# Side-chain replacements in a minibinder against a Spaetzle domain-containing protein

The target is a Spaetzle domain-containing protein from Endopterygota.

Target sequence: MGENACLLGVKSKLLPSGVDFSKIYVLDFRVDVCESKTQIVTPYWAFNSGGKRLAVVNTKNFEQAIHEETCEKSSTSRCQGDCGCEQKYKWHRLLTYDPDNDCKGIFMDWFLFPSCCVCRCNPTNT

Starting binder sequence: SEEDRENAQWVYKFLMSEIEEENPDLDEVEYNLRGFKKDLPPELYAELKRQIEAAIRERRAQQ

Here is the predicted structure of the unmutated complex.
Amino acid sequence: MGENACLLGVKSKLLPSGVDFSKIYVLDFRVDVCESKTQIVTPYWAFNSGGKRLAVVNTKNFEQAIHEETCEKSSTSRCQGDCGCEQKYKWHRLLTYDPDNDCKGIFMDWFLFPSCCVCRCNPTNT
Amino acid sequence: SEEDRENAQWVYKFLMSEIEEENPDLDEVEYNLRGFKKDLPPELYAELKRQIEAAIRERRAQQ
């Protein structure tokens, strides 16, 4: 469900393990135009759409992990000038609680997390 | 909707994980269950409530 936010990016990473000149194949090291880092996070806190800091429910037997993709640079050799690498975000619905209002208990809310890094360019109009 | 069903299943998984702990706080589970009423459509919440309350009664009987 959360993968359609990166329609412009294609990631391919093939890493040879060691150097043997007689065994180097043609490797198709296609790279995204914008560099990004992917990671899985299990946040303890997050800010909802209203800017309220809420605690994210994570227990021994219940974790709410998010796949993040964050831009590493604002530009690259193939995304520069009229273009720049733009961080995109996606809404995630998480179980949370408000430590400042214990009467609410646990509830669901919406949170933004980094989803992909896309190259965006100024319009070609003058 | 499918998103609503997924949310209800996620809440179910959470509440069951709390019920199945070695030493659960079942009163707290009931409290959290009531809090989810506003987050789910009425039909899905009614089914969730029925299943979770049954699981709580069974767990209390084991104590």
């Amino acid at each position: 469900m959360g993968e359609n936010a990166c329609l412009l990016g294609v990631k391919s990473k093939l890493l040879p393990s060691g150097v043997d000149f007689s065994k180097i194949y043609v490797l198709d090291f296609r790279v995204d135009v914008c560099e990004s880092k992917t990671q899985i996070v299990t946040p303890y806190w997050a800010f909802n759409s209203g800017g309220k800091r809420l605690a994210v429910v994570n227990t021994k037997n219940f974790e709410q992990a998010i796949h993040e993709e964050t831009c590493e640079k604002s530009s690259t050799s193939r995304c520069q000038g009229d273009c720049g690498c733009e961080q995109k975000y996606k809404w995630h619905r998480l179980l949370t609680y408000d430590p400042d209002n214990d009467c609410k208990g646990i509830f669901m809310d919406w949170f933004l997390f980094p989803s992909c890094c896309v190259c965006r360019c100024n319009p070609t109009n003058t | 909707s499918e998103e609503d069903r997924e949310n209800a299943q996620w809440v179910y998984k959470f509440l069951m994980s709390e019920i199945e702990e070695e030493n659960p706080d079942l009163d707290e589970v009931e409290y959290n269950l009531r809090g989810f009423k506003k987050d789910l459509p009425p039909e899905l919440y009614a089914e969730l409530k029925r299943q979770i309350e049954a699981a709580i009664r069974e767990r209390r009987a084991q104590q």

All structures and outcomes here come from computation, not from experiment.

## Trial 1: F14->L and Y31->A

Combining F14->L in binder helix 1 with Y31->A in helix 2 is predicted to destabilize the complex. F14 originally rests against a hydrophobic patch of target V57, F62, L95 and I106, while Y31 hydrogen-bonds to the target's C103 backbone. Leucine is smaller and alanine has no hydroxyl, but the variant cannot be placed reliably, so its contacts are unknown.

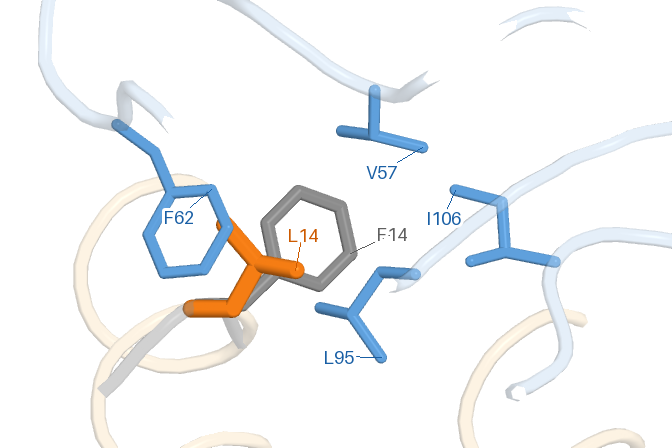
F14->L overlaid on the earlier pose, with the old side chain gray, the new one orange, and target V57, F62, L95 and I106 blue. Each close-up shows one of several predicted models, with close polar atoms joined by dashes; the description keeps to bonds found in a majority of the models.

## Trial 2: E3->R and F14->W

With E3->R and F14->W in helix 1, the variant scores below the starting design. Binder E3 only grazes target W110, so the more extensive contacts of F14 are the likelier casualty. Tryptophan may be too bulky there, though no dependable pose confirms this.

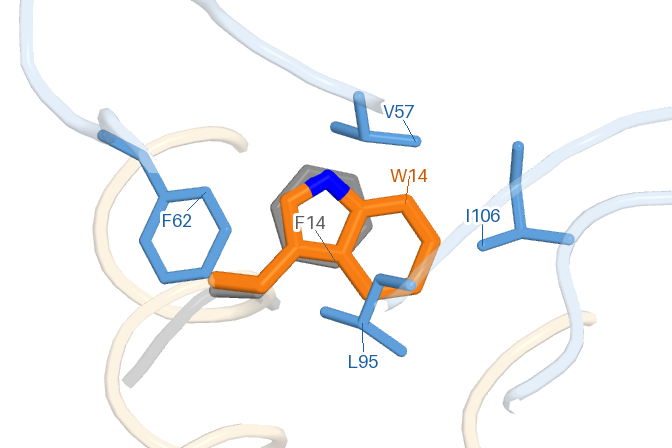
F14->W beside target V57, F62, L95 and I106.

## Trial 3: E3->I and W10->T

The helix 1 replacements E3->I and W10->T strengthen the modelled interaction and become part of the running best. Threonine keeps tryptophan's contacts with target F62 and L95 but loses its hydrogen bond to Q64; isoleucine still only brushes target W110. Binder N7 and V11 now reach target R93 and M108, respectively, suggesting that removing the large ring lets the helix settle differently.

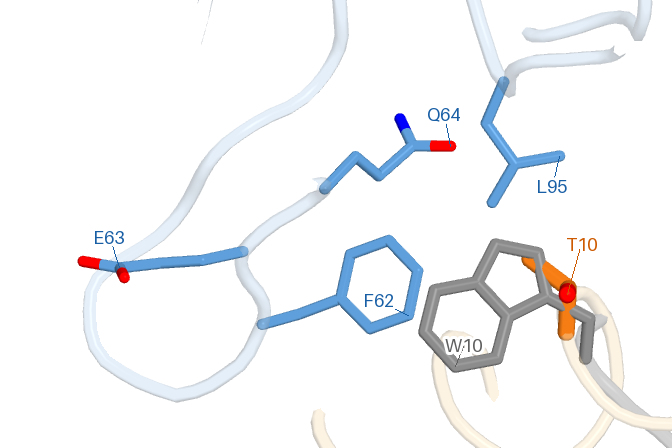
W10->T with target F62, E63, Q64 and L95.

## Trial 4: S17->T and D39->P

Pairing S17->T in helix 1 with D39->P in helix 2 is strongly disfavored by the calculation. Beforehand, S17 touches target N61, and D39 forms a salt bridge with target R93 and hydrogen bonds with R93 and M108. No reliable pose remains. Proline removes the carboxylate and may distort the helix.

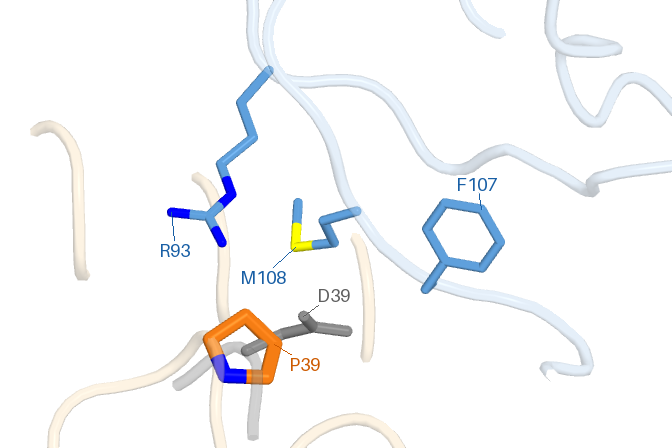
D39->P near target R93, F107 and M108.

## Trial 5: N7->D and F36->V

Together, N7->D in helix 1 and F36->V in helix 2 are predicted to stabilize the complex, and both are kept. Aspartate retains asparagine's contacts with target R93 and M108 and adds a salt bridge to R93. Valine touches only target I106, whereas phenylalanine also reaches L95, F107 and M108. The new charge pair plausibly outweighs the reduced packing, although neither replacement is tested alone.

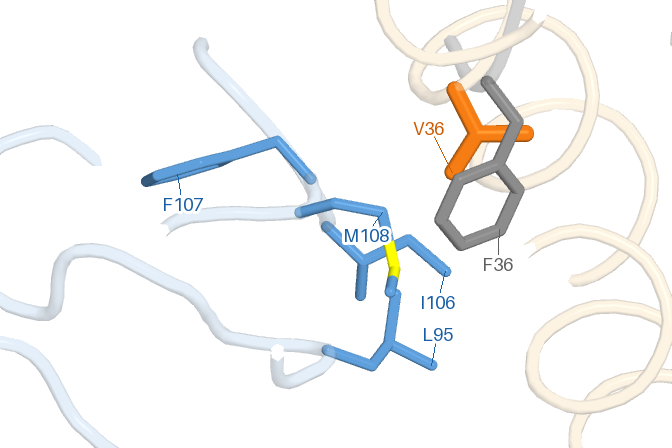
F36->V with target L95, I106, F107 and M108.

## Trial 6: D7->N and Y31->E

After D7->N in helix 1 and Y31->E in helix 2, the modelled interaction gets weaker. Neutral asparagine stays against target R93 and M108 without the salt bridge, and glutamate loses tyrosine's hydrogen bond to target C103. Either loss could contribute.

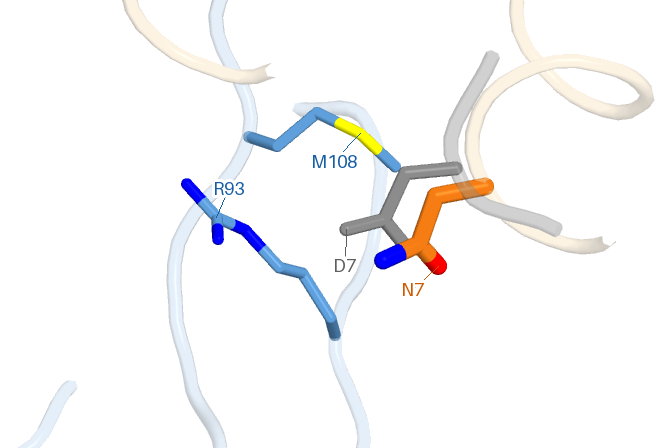
D7->N beside target R93 and M108.

## Trial 7: D7->V and D39->M

A variant carrying D7->V and D39->M scores far below the running best. The two aspartates, on neighboring helices, supply polar links to target R93 and the M108 backbone. Nonpolar side chains are poorly suited to that role, but the new pose is too uncertain to interpret.

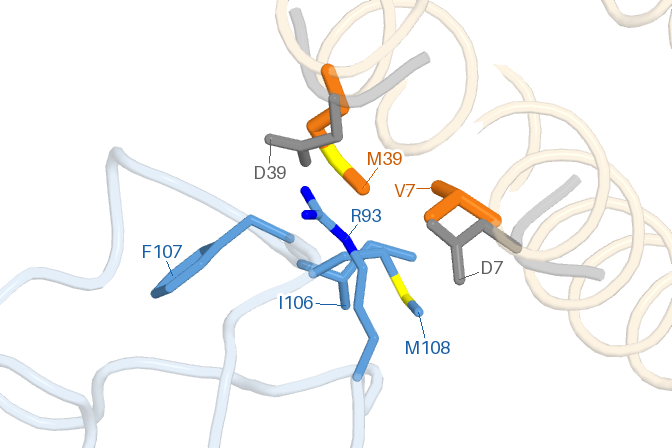
D39->M and D7->V with target R93, I106, F107 and M108.

## Trial 8: D7->E and F14->V

In helix 1, D7->E with F14->V greatly weakens the modelled interaction. Glutamate preserves the salt bridge to target R93. Valine keeps target V57 and L95 and gains T59, but loses F62 and I106. Poorer coverage of the hydrophobic patch is a likely cause, though the longer acid may also matter.

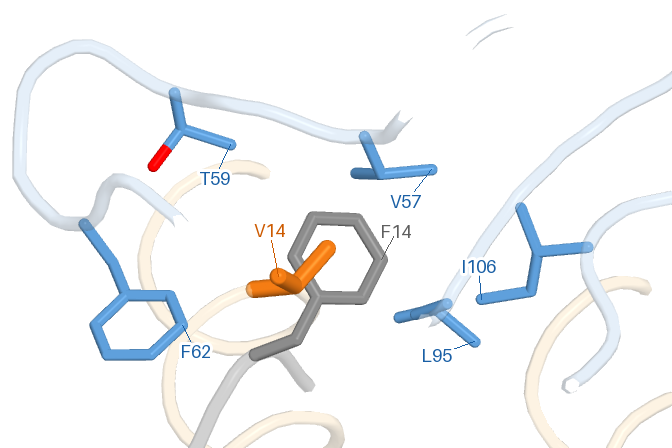
F14->V among target V57, T59, F62, L95 and I106.

## Trial 9: T10->I and V36->F

With T10->I in helix 1 and V36->F in helix 2, the design underperforms in silico. Position 10 moves from target F62 to L95 and M108, and the restored ring adds contact with L95. Meanwhile, binder N32 leaves target I106, and binder D39 loses its hydrogen bond to M108. Extra bulk seems to disturb neighboring interactions.

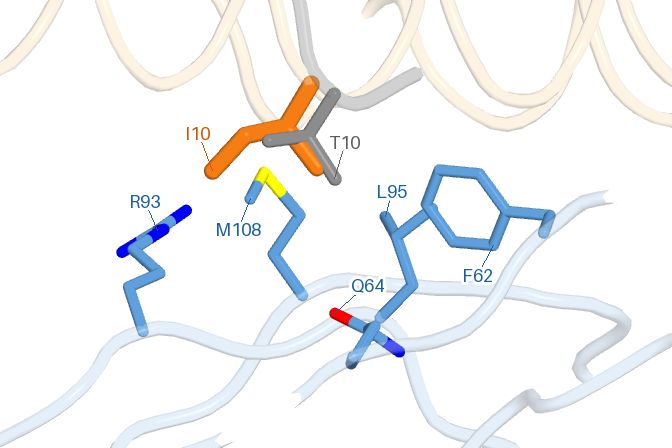
T10->I with target F62, Q64, R93, L95 and M108.

## Trial 10: F14->M and D39->Y

Introducing F14->M and D39->Y leaves predicted stability about the same, so neither is kept. Flexible methionine covers target V57, F62 and L95, missing only I106, and may approximate the ring's reach. Tyrosine stays against target F107 and exchanges aspartate's hydrogen bonds for one to the target's K104 backbone.

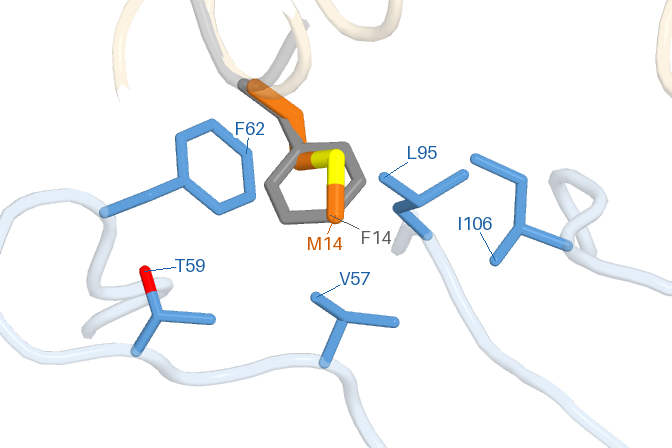
F14->M among target V57, T59, F62, L95 and I106.

## Trial 11: D7->I and N32->T

The pair D7->I in helix 1 and N32->T in helix 2 is predicted to destabilize the complex severely. Position 32 still meets target I106, but isoleucine loses both the salt bridge to target R93 and contact with M108. Binder V36 and D39 also shed contacts, suggesting a wider disturbance.

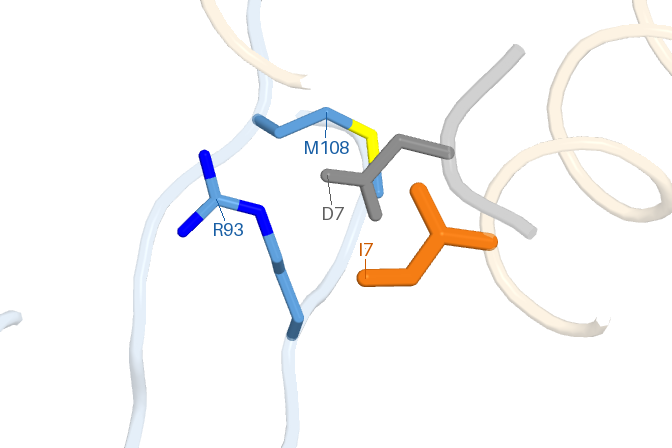
D7->I beside target R93 and M108.

## Trial 12: L15->M and E18->A

Making L15->M and E18->A in helix 1 is disfavored by the calculation. Both leucine and methionine merely skim target I106, and alanine loses glutamate's faint contact with target T59. These small differences do not explain the result.

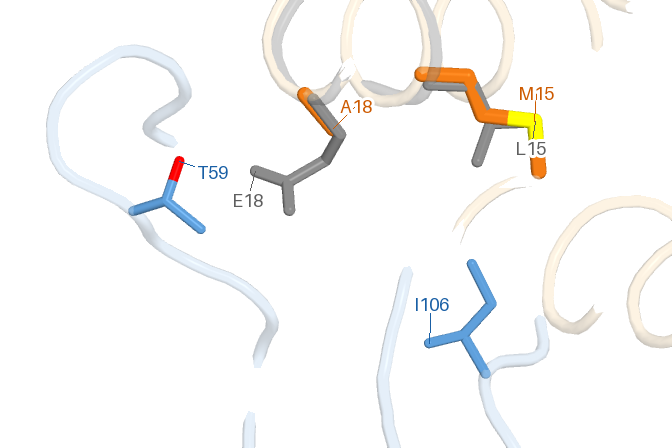
L15->M and E18->A near target T59 and I106.

## Trial 13: D39->E and E43->D

With D39->E in helix 2 and E43->D in helix 3, the variant outperforms the running best in silico and succeeds it. E39 retains contact with target F107 but gives up the hydrogen bonds to R93 and M108; position 43 has no stable contact either way. Binder K38 gains a hydrogen bond to the target's K104 backbone, binder Y31 loses its own to C103, and binder T10 shifts from target F62 to M108. The benefit may lie in this rearrangement.

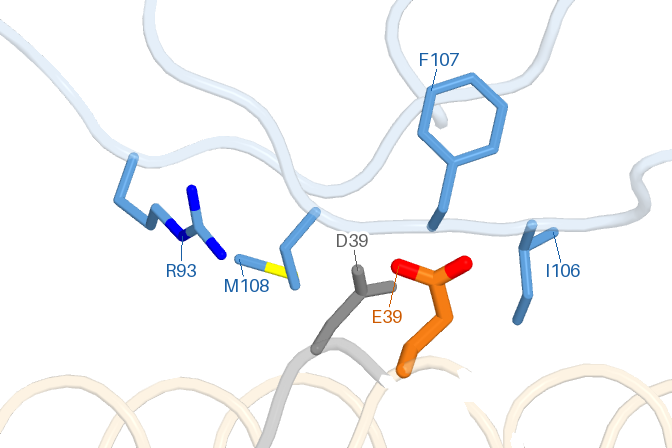
D39->E with target R93, I106, F107 and M108.

## Trial 14: I3->F and D7->N

When helix 1 receives I3->F and D7->N, the modelled interaction gets much weaker. Phenylalanine keeps the contact that I3 now makes with target W110 and adds R93, while asparagine loses the salt bridge. Binder E39 pairs with R93 instead, apparently without compensating, and binder K38 loses its hydrogen bond.

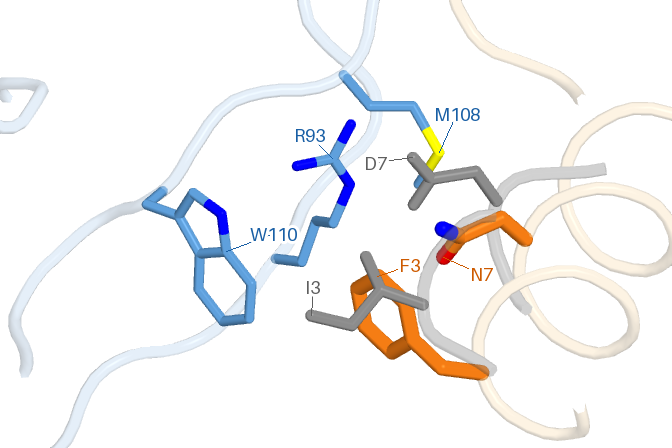
D7->N and I3->F with target R93, M108 and W110.

## Trial 15: I3->N and F14->L

Replacements I3->N and F14->L put the variant far below the running best in silico. Polar asparagine may suit target W110 poorly, and leucine may underfill the patch that F14 covers. Without a trustworthy pose, both explanations remain tentative.

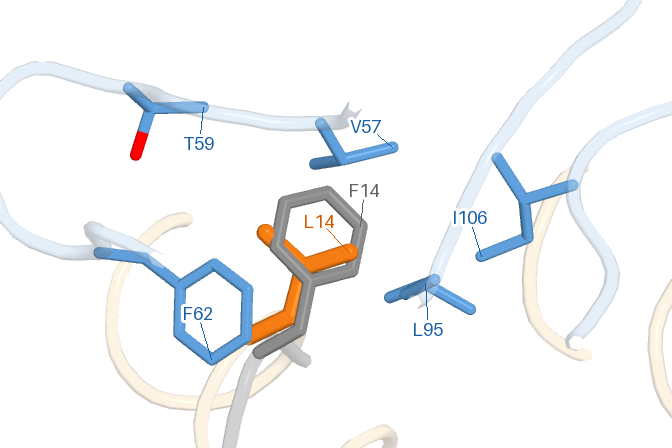
F14->L among target V57, T59, F62, L95 and I106.

## Trial 16: E6->W and V11->M

Adding E6->W and V11->M to helix 1 is favored by the calculation, and both carry forward. E6 has no lasting target contact, whereas tryptophan lies against target R93 and hydrogen-bonds to its backbone. V11 only grazes target L95, whereas the longer methionine reaches M108. Both plausibly help by enlarging the interface.

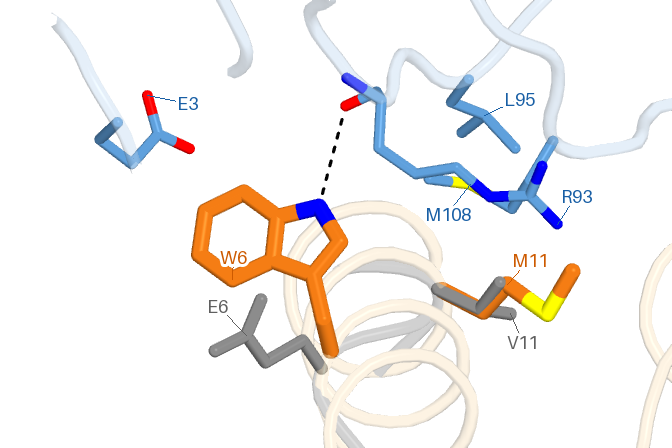
E6->W and V11->M with the target's E3, R93, L95 and M108.

## Trial 17: I3->V and E21->R

With I3->V in helix 1 and E21->R in a loop, the variant scores about level with the running best and is not adopted. Valine preserves contact with target W110 and adds R93, consistent with a conservative replacement. Position 21 hardly reaches target N61 with either charge.

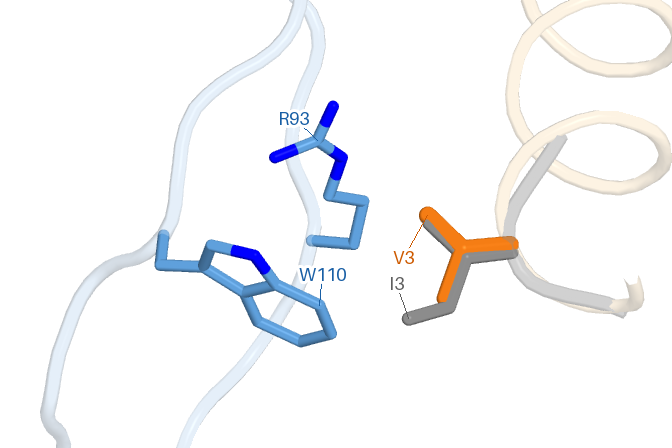
I3->V beside target R93 and W110.

## Trial 18: W6->E and D7->W

The adjacent replacements W6->E and D7->W are predicted to destabilize the complex greatly. Both original side chains engage target R93, and the variant has no credible pose. The ring and the acid apparently cannot trade places along the helix.

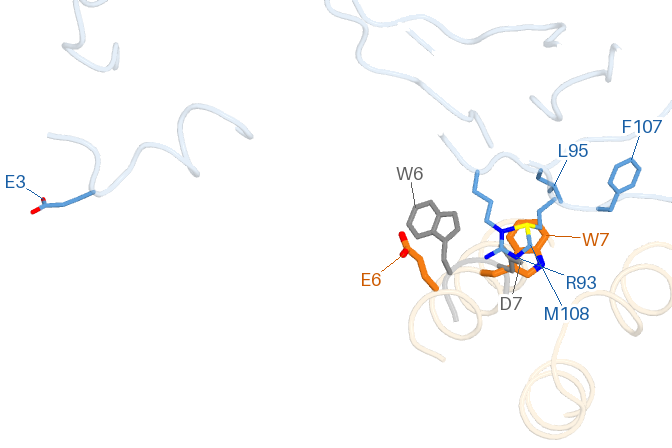
D7->W and W6->E with the target's E3, R93, L95, F107 and M108.

## Trial 19: S17->A and K38->H

After S17->A in helix 1 and K38->H in helix 2, the modelled interaction is essentially unchanged, and the running best stands. Alanine touches target N61 as serine does, while histidine loses lysine's hydrogen bond to target K104. That bond therefore seems dispensable.

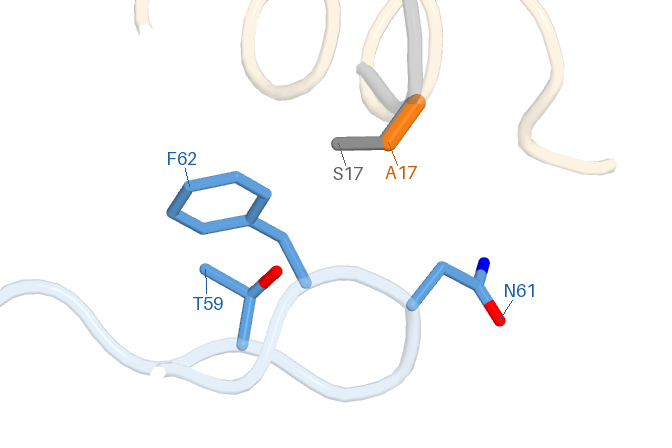
S17->A near target T59, N61 and F62.

## The resulting design

The overall best comes from trial 13 and scores far above the start. It carries E3->I, E6->W, N7->D, W10->T, V11->M, F36->V, D39->E and E43->D.

Final binder sequence: SEIDRWDAQTMYKFLMSEIEEENPDLDEVEYNLRGVKKELPPDLYAELKRQIEAAIRERRAQQ

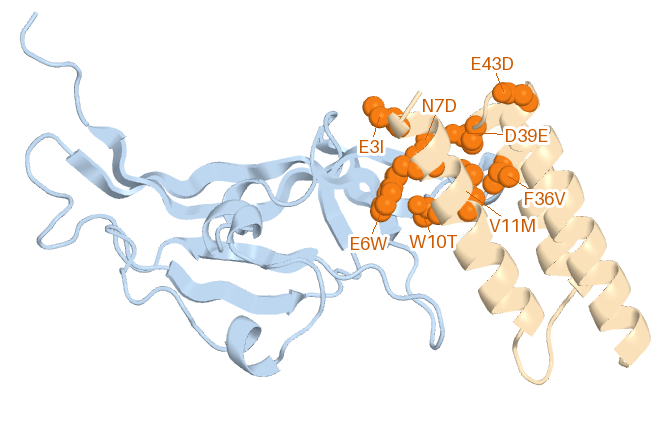
The final complex, with the target pale blue, the binder pale orange, and side chains that differ from the start as orange spheres.

The predictions favor a binder anchored mainly through helix 1, with aspartate at position 7 pairing with target R93 and phenylalanine at 14 covering target V57, F62, L95 and I106. Methionine appears tolerable at 14. Around these, the favored design places a branched hydrophobic residue at 3 against target W110, tryptophan at 6 against R93, and threonine at 10 and methionine at 11 against M108. Helix 2 contributes a compact valine at 36 beside target I106 and glutamate at 39 beside F107; its individual hydrogen bonds seem exchangeable.

The calculations argue against losing the acid at 7, using leucine, valine or tryptophan at 14, putting proline or methionine at 39, or enlarging 10 and 36 together. Because all replacements come in pairs, these preferences are inferences, best supported at the repeatedly tested positions 7 and 14.